# Changing a minibinder against a Streptomyces antitoxin domain

Our target was an antitoxin Xre/MbcA/ParS toxin-binding domain-containing protein from Streptomyces, possibly just one domain of it: MTTHPHVASINLEHFGFNSSDLPDDNALQQQVKEIICLLQRKLYDQGVRQWMTGPNVRLNGATPRDVLRHDKDVEAVKEAAEAYLQGDYT

Our starting point was this 88-residue minibinder: MSEKRRFKIGRKISKIYFKLSEIESEEAAYYQKGIHILAFGRPSLDPDDARRRVRRFERKMRRDRKLDARIRRLIKRAIRLLKKLKGQ

The two are predicted to dock like this:
């Protein structure tokens, strides 16, 4: 098991992903849960949901959720989340 | 007033609406900056981070005021130009 117990318990639907967004990709789901866990260091869950579903300048106006579900670009979204934790707050 | 003058006034009005459209696009992207940490952030235990959040809030307020002022000036100018077309 490579996942911290809290990360494994994260419910993706709670954070704006329906069951069809990341359907049969356990590695992608785990990476998305890790991003959520990073953001939870500074945001309550409503803040994480709003970050995931809001247009993001670092993602050229796309939402993090759309980048994850359409482009599966975990690295771009993770970099944006890490900048957030460093005080960028975008 | 002449047809040429009416055409020039109409072009000026069109440029104003285009500028307002550009501001609206920038405003949408700008409103996402900082809103999550200001509205839904966990309390900061780091005084430097707390000061960063205050500075970001202050910058957002100043930028919002500047954008509002620019929008008001553009709308006021468009209204004056429209009055020239209708009432003059």
């Amino acid at each position: 098991m490579t996942t911290h117990p809290h990360v494994a318990s994260i419910n993706l639907e709670h954070f704006g992903f329906n069951s069809s967004d990341l359907p049969d990709d356990n590695a992608l789901q785990q990476q998305v849960k890790e991003i959520i866990c990073l953001l939870q260091r500074k945001l309550y869950d409503q803040g994480v949901r709003q970050w995931m579903t809001g247009p993001n300048v670092r993602l050229n106006g796309a939402t993090p959720r759309d980048v994850l579900r359409h482009d599966k670009d975990v690295e771009a979204v993770k970099e944006a989340a890490e900048a957030y934790l460093q005080g960028d707050y975008t | 007033m002449s047809e040429k003058r009416r055409f020039k006034i109409g072009r000026k009005i069109s440029k104003i609406y285009f500028k307002l459209s550009e501001i609206e696009s920038e405003e949408a992207a700008y409103y996402q900056k900082g809103i999550h940490i200001l509205a839904f952030g966990r309390p900061s235990l780091d005084p430097d981070d707390a000061r960063r959040r205050v500075r970001r809030f202050e910058r957002k307020m100043r930028r919002d005021r500047k954008l509002d002022a620019r929008i008001r000036r553009l709308i006021k100018r468009a209204i004056r130009l429209l009055k020239k077309l209708k009432g003059q």

The site took in two stretches of the target. One ran from Gln40 to Val57, through helix and loop. The other ran from Ala83 to Thr90 and included the aromatic rings of Tyr84 and Tyr89.

All structures and effects here are a model's predictions, plausible but untested. Each change was made to the best binder so far, which we will call the reference.

## Pro47→Ala

We began with Pro47, in the binder's third helix. It had no contacts to assign, because the model could not place the starting design with confidence. Under Pro47→Ala, the predicted interface became much stronger, and this design became the reference. Ala47 made no stable contact with the target, so the benefit was probably indirect: alanine restores the backbone NH that proline lacks and may have steadied the helix.

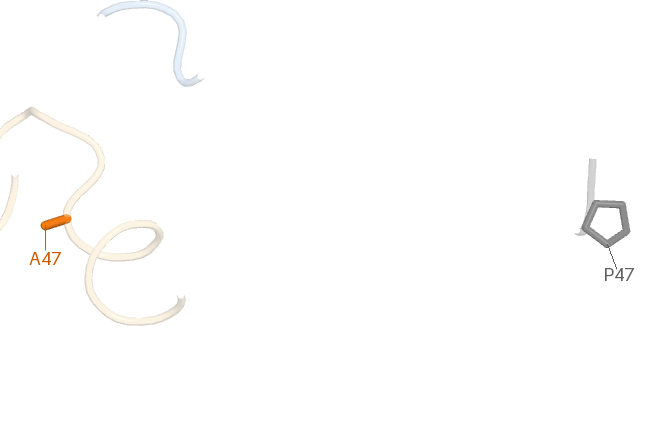
Pro47→Ala, with the old side chain gray and the new one orange; target residues, blue in these close-ups, are too distant to appear. The close-ups each come from a single predicted structure, whose polar contacts are dashed; the text counts only contacts that most of the models share.

## Lys33→Phe

In the second helix, Lys33 lay against the target's Tyr84 and Tyr89 and hydrogen-bonded to the Tyr84 backbone. It seemed from the model that phenylalanine here was unfavorable to binding. The ring still touched both tyrosines, but the hydrogen bond vanished, as did the packing of binder His36 against Tyr84. Greasy contact apparently could not replace lysine's amine.

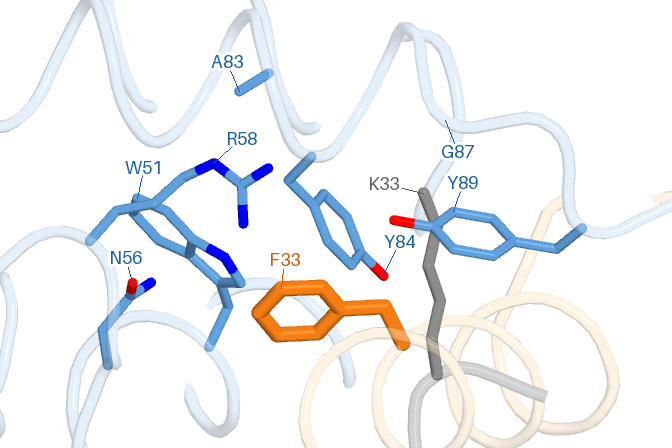
Lys33→Phe among target residues including Trp51, Tyr84 and Tyr89.

## Tyr30→Asn

A turn earlier, Tyr30 rested on the target's Tyr89. The asparagine variant, assessed against the target, showed a large loss in predicted affinity. It could not be placed reliably, perhaps because a short amide cannot reproduce the broad contact between aromatic rings.

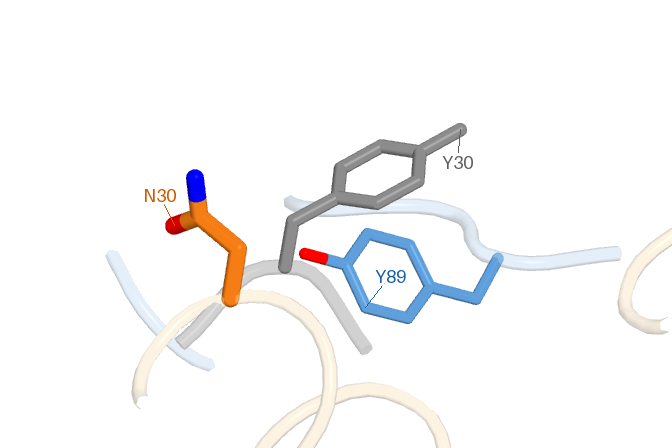
Tyr30→Asn beside target Tyr89.

## Tyr17→His

Over in the first helix, Tyr17 leaned on the target's Gln50. In silico, Tyr17→His lowered affinity. Histidine only grazed Gln50, and binder Ser21 lost its contact with target Pro55. The smaller ring probably lacked tyrosine's reach.

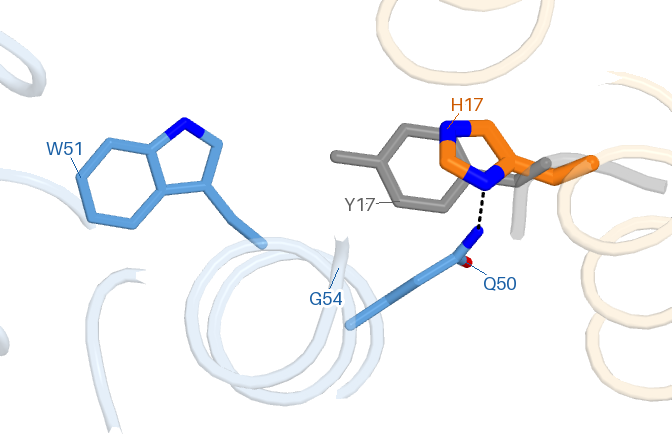
Tyr17→His with target Gln50, Trp51 and Gly54.

## His36→Trp

His36, in the second helix, nestled against the target's Leu43, Gly47 and Tyr84, hydrogen-bonding to Tyr84 and the Gly47 backbone. Under His36→Trp, the modelled interface became much weaker. No dependable pose emerged. Tryptophan was likely too bulky for this niche, and it cannot offer histidine's pair of ring nitrogens.

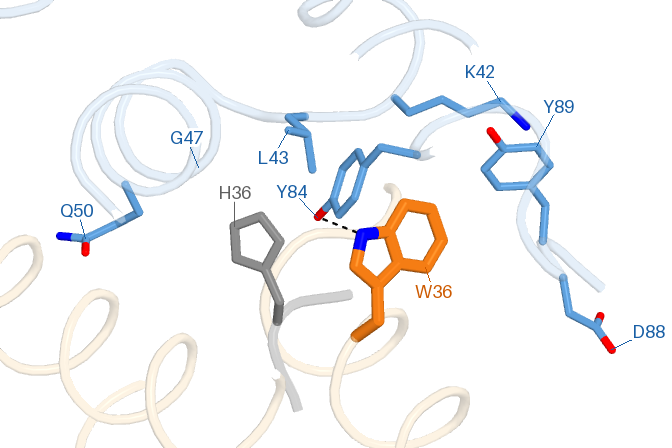
His36→Trp with target residues including Leu43, Gly47 and Tyr84.

## Lys33→Ile

We return to Lys33, which lay along the target's Tyr84 and Tyr89 and bonded to the Tyr84 backbone. Isoleucine, placed in the reference, appeared unfavorable to predicted binding. Its docking was uncertain, plausibly because a short, branched hydrocarbon has neither lysine's length nor its hydrogen-bond donor.

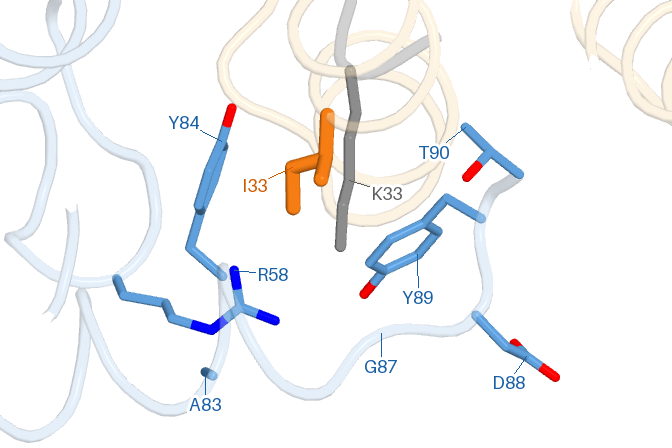
Lys33→Ile near target residues including Tyr84, Gly87 and Tyr89.

## Lys33→Tyr

Tyrosine then replaced that same lysine between the target's Tyr84 and Tyr89. This variant showed a loss in computed affinity. Tyr33 touched only Tyr84, without the backbone bond. Binder Arg56 picked up target Thr90, but binder His36 stopped packing on Tyr84. A hydroxyl on a rigid ring seemed a poor substitute for an amine on a flexible chain.

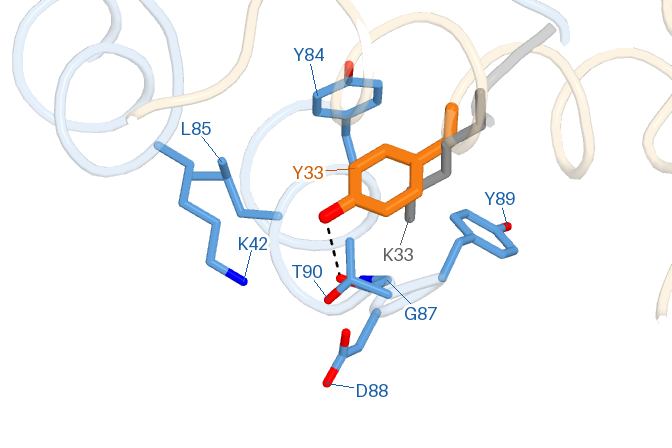
Lys33→Tyr near target residues including Tyr84, Asp88 and Tyr89.

## Arg11→Asn

Arg11, in the first helix, only brushed the target's Gln46. In silico, Arg11→Asn lowered affinity sharply. The model could no longer settle on a pose, which so slight a contact does not explain. Asparagine's poorer fit to helices may have contributed.

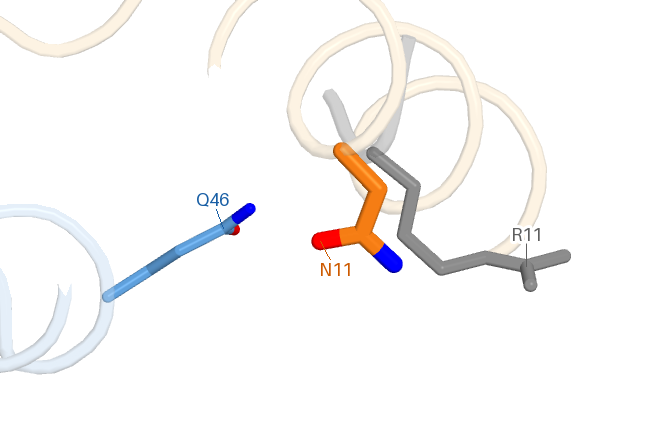
Arg11→Asn beside target Gln46.

## Tyr17→Asp

Next, aspartate replaced Tyr17, the ring resting on the target's Gln50. Under this change, the predicted interface became far weaker. There was no trustworthy pose; a short, charged side chain presumably could not cover the surface that tyrosine had.

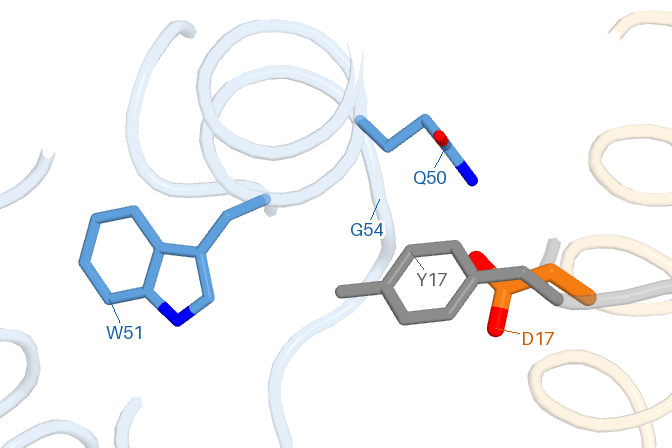
Tyr17→Asp with target Gln50, Trp51 and Gly54.

## Arg53→His

In the third helix, Arg53 made only glancing contact with the target's Tyr89. It seemed from the model that histidine here was favorable to binding, and this design became the reference. His53 settled against target Thr90, as did binder Arg56, while binder His36 gained a hydrogen bond to target Gln50. The compact ring may have let the target's tail sit closer.

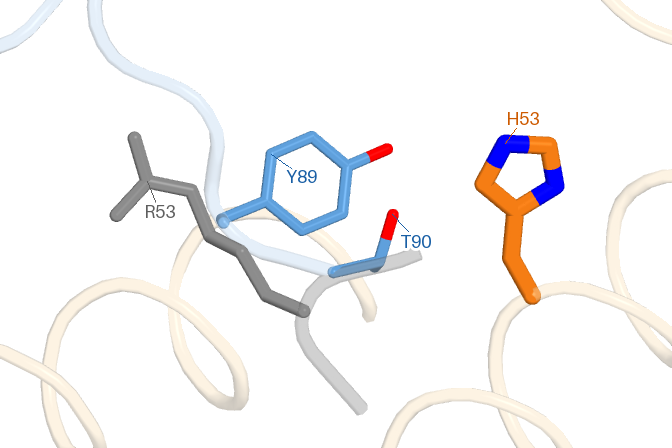
Arg53→His with target Tyr89 and Thr90.

## Phe40→Ile

Phe40, in the second helix, covered the target's Gln46, Gly47 and Gln50 and made a backbone-to-backbone hydrogen bond with Tyr44. The isoleucine variant showed a large loss in predicted affinity. Its placement was unreliable. Glycine leaves room for a flat ring to lie against a helix, and branched isoleucine probably fitted that surface poorly.

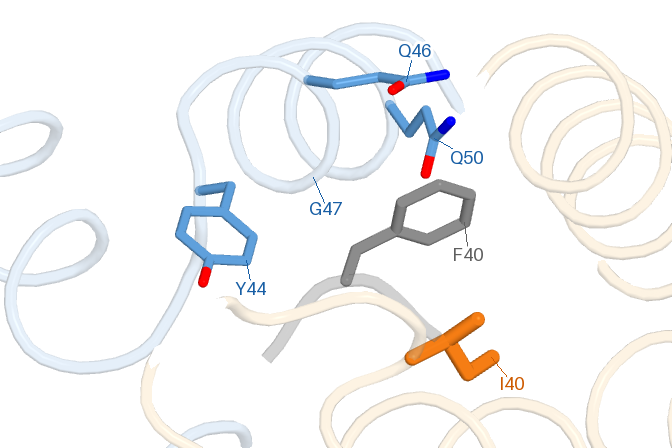
Phe40→Ile with target Tyr44, Gln46, Gly47 and Gln50.

## Tyr17→Phe

This change took only the hydroxyl from Tyr17, whose partner was still target Gln50. In silico, it lowered affinity greatly. No confident pose remained. Since no hydrogen bond had been seen for that hydroxyl, the contacts leave this unexplained. Together with histidine and aspartate, it suggested a need for both a long aromatic side chain and a polar tip.

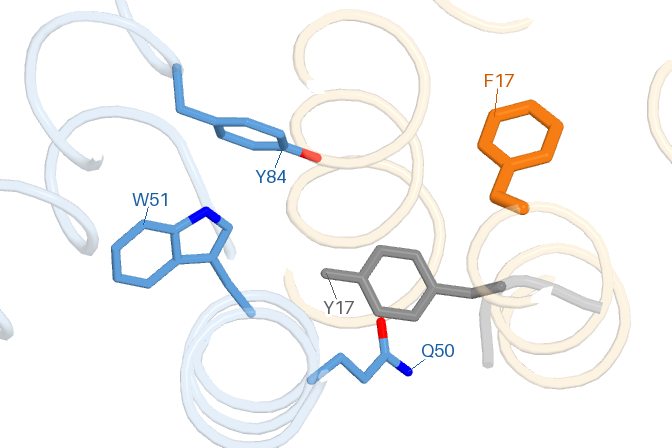
Tyr17→Phe with target Gln50, Trp51 and Tyr84.

## Lys33→Gln

In the current reference, Lys33 bonded to the backbones of target Tyr84 and Gly87 and lay against both residues and Tyr89. Under Lys33→Gln, the modelled interface became much weaker. Glutamine kept the tyrosine contacts but lost the backbone bonds, and binder His36 lost its bond to target Gln50.

Binder Ile37 now touched target Tyr84, and binder Lys60 bonded to the target's Asp88 backbone, but these did not compensate. Every replacement at 33 pointed to a need for lysine's long, positively charged arm.

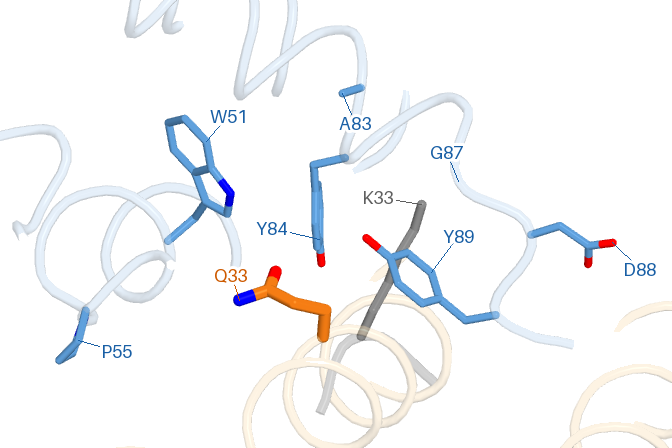
Lys33→Gln near target residues including Tyr84, Gly87 and Tyr89.

## His53→Gln

His53 sat against the target's Thr90. Glutamine in its place appeared strongly unfavorable to predicted binding. The pose became uncertain. As arginine had also done less well than histidine, the compact ring probably mattered more than polarity alone.

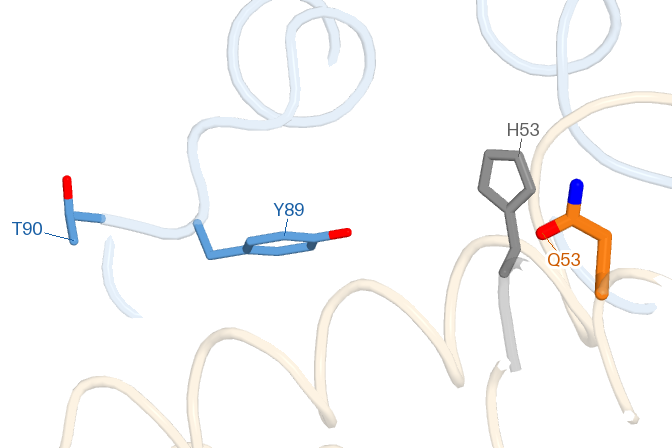
His53→Gln with target Tyr89 and Thr90.

## Ser21→Val

Ser21, in the first helix, touched the target's Pro55. The valine variant showed a large loss in computed affinity. The model could not dock it convincingly. Valine may have crowded the target's loop, and it has no hydroxyl to offer the backbone there.

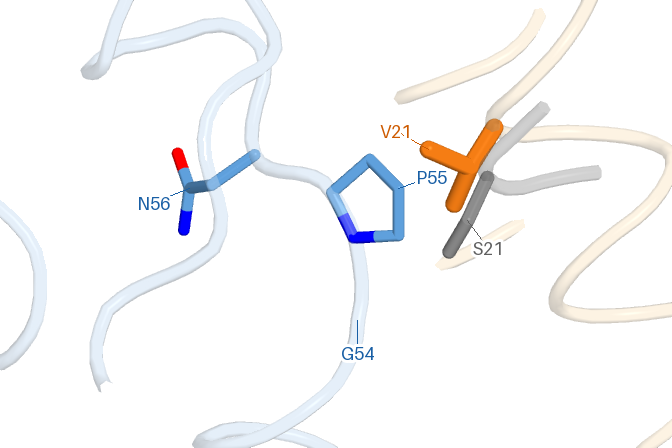
Ser21→Val with target Gly54, Pro55 and Asn56.

## Gly41→Gln

Gly41, in the loop after the second helix, skimmed the target's Lys42, Leu43 and Tyr44. In silico, Gly41→Gln lowered affinity steeply. No secure pose was found. Glycine can adopt backbone angles that strain other residues, and this turn may have depended on them.

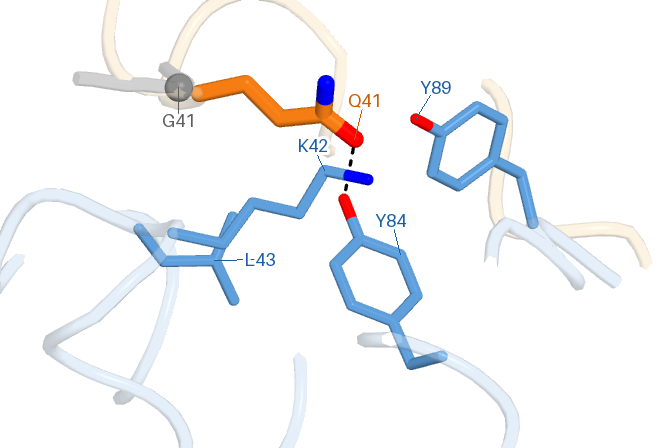
Gly41→Gln with target Lys42, Leu43, Tyr84 and Tyr89.

## Glu24→Gly

Glu24, in the loop after the first helix, lightly touched the target's Pro55, Val57 and Gly61. Under Glu24→Gly, the predicted interface became much stronger, making this design the reference. Gly24 merely grazed Val57, but binder Ser21 gained a hydrogen bond to the Pro55 backbone. Removing a charged side chain, or freeing the loop, probably let the helix approach more closely.

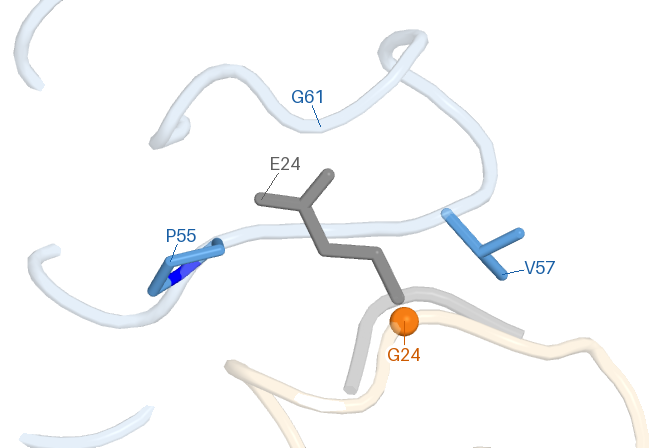
Glu24→Gly with target Pro55, Val57 and Gly61.

## Leu45→Pro

Leu45, in the loop before the third helix, had no lasting contact with the target. It seemed from the model that proline here was inconsequential for binding, so the reference stood. Pro45 also stayed clear of the target, and the loop apparently accommodated its rigidity.

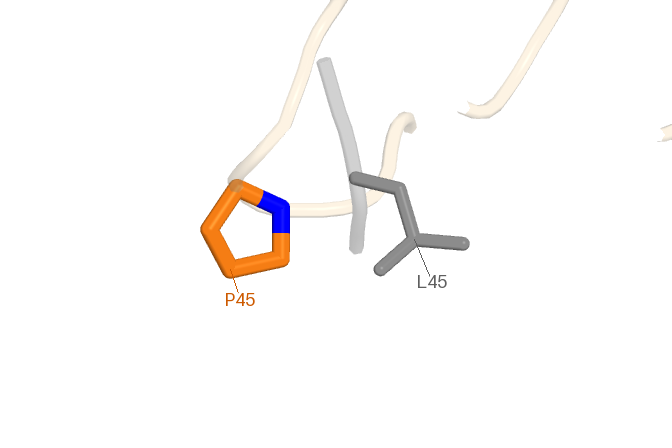
Leu45→Pro, with no target residue near enough to be drawn.

## What this target wants

The best design carried Pro47→Ala, Arg53→His and Glu24→Gly. It had a confidently modelled interface and far better predicted binding than the start: MSEKRRFKIGRKISKIYFKLSEIGSEEAAYYQKGIHILAFGRPSLDADDARRHVRRFERKMRRDRKLDARIRRLIKRAIRLLKKLKGQ

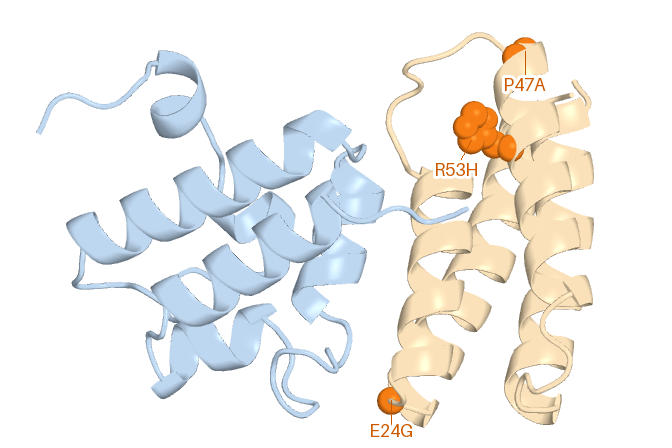
The final complex, with the target pale blue, the binder pale orange and the changed side chains as orange spheres.

At the center, the predictions favored histidine at binder position 36, hydrogen-bonding to the target's Gly47, Gln50 and Tyr84, and a flat phenylalanine at 40 over Gln46, Gly47 and Gln50. Toward the target's tail, they favored lysine at 33 for the Tyr84 and Gly87 backbones, tyrosine at 30, and histidine at 53 against Tyr89 and Thr90.

In the binder's first helix, they favored tyrosine at 17 against target Gln50, a small serine at 21 bonding to the Pro55 backbone, and arginine over asparagine at 11. Glycine at 24 and 41 and alanine at 47 probably served by shaping the binder or leaving room.

Other binder residues contributed contacts but were never varied. Ser14 and Phe18 met target Gln50, Ile37 and Leu38 met Tyr89, Arg42 bonded to the backbone from Gln40 to Leu43, Pro43 met Tyr44, and Arg56 and Lys60 met Thr90.

The predictions argued against adding bulk at binder positions 21, 36 or 41, replacing the rings at 17, 30, 40 or 53, giving up the amine at 33, or keeping proline at 47.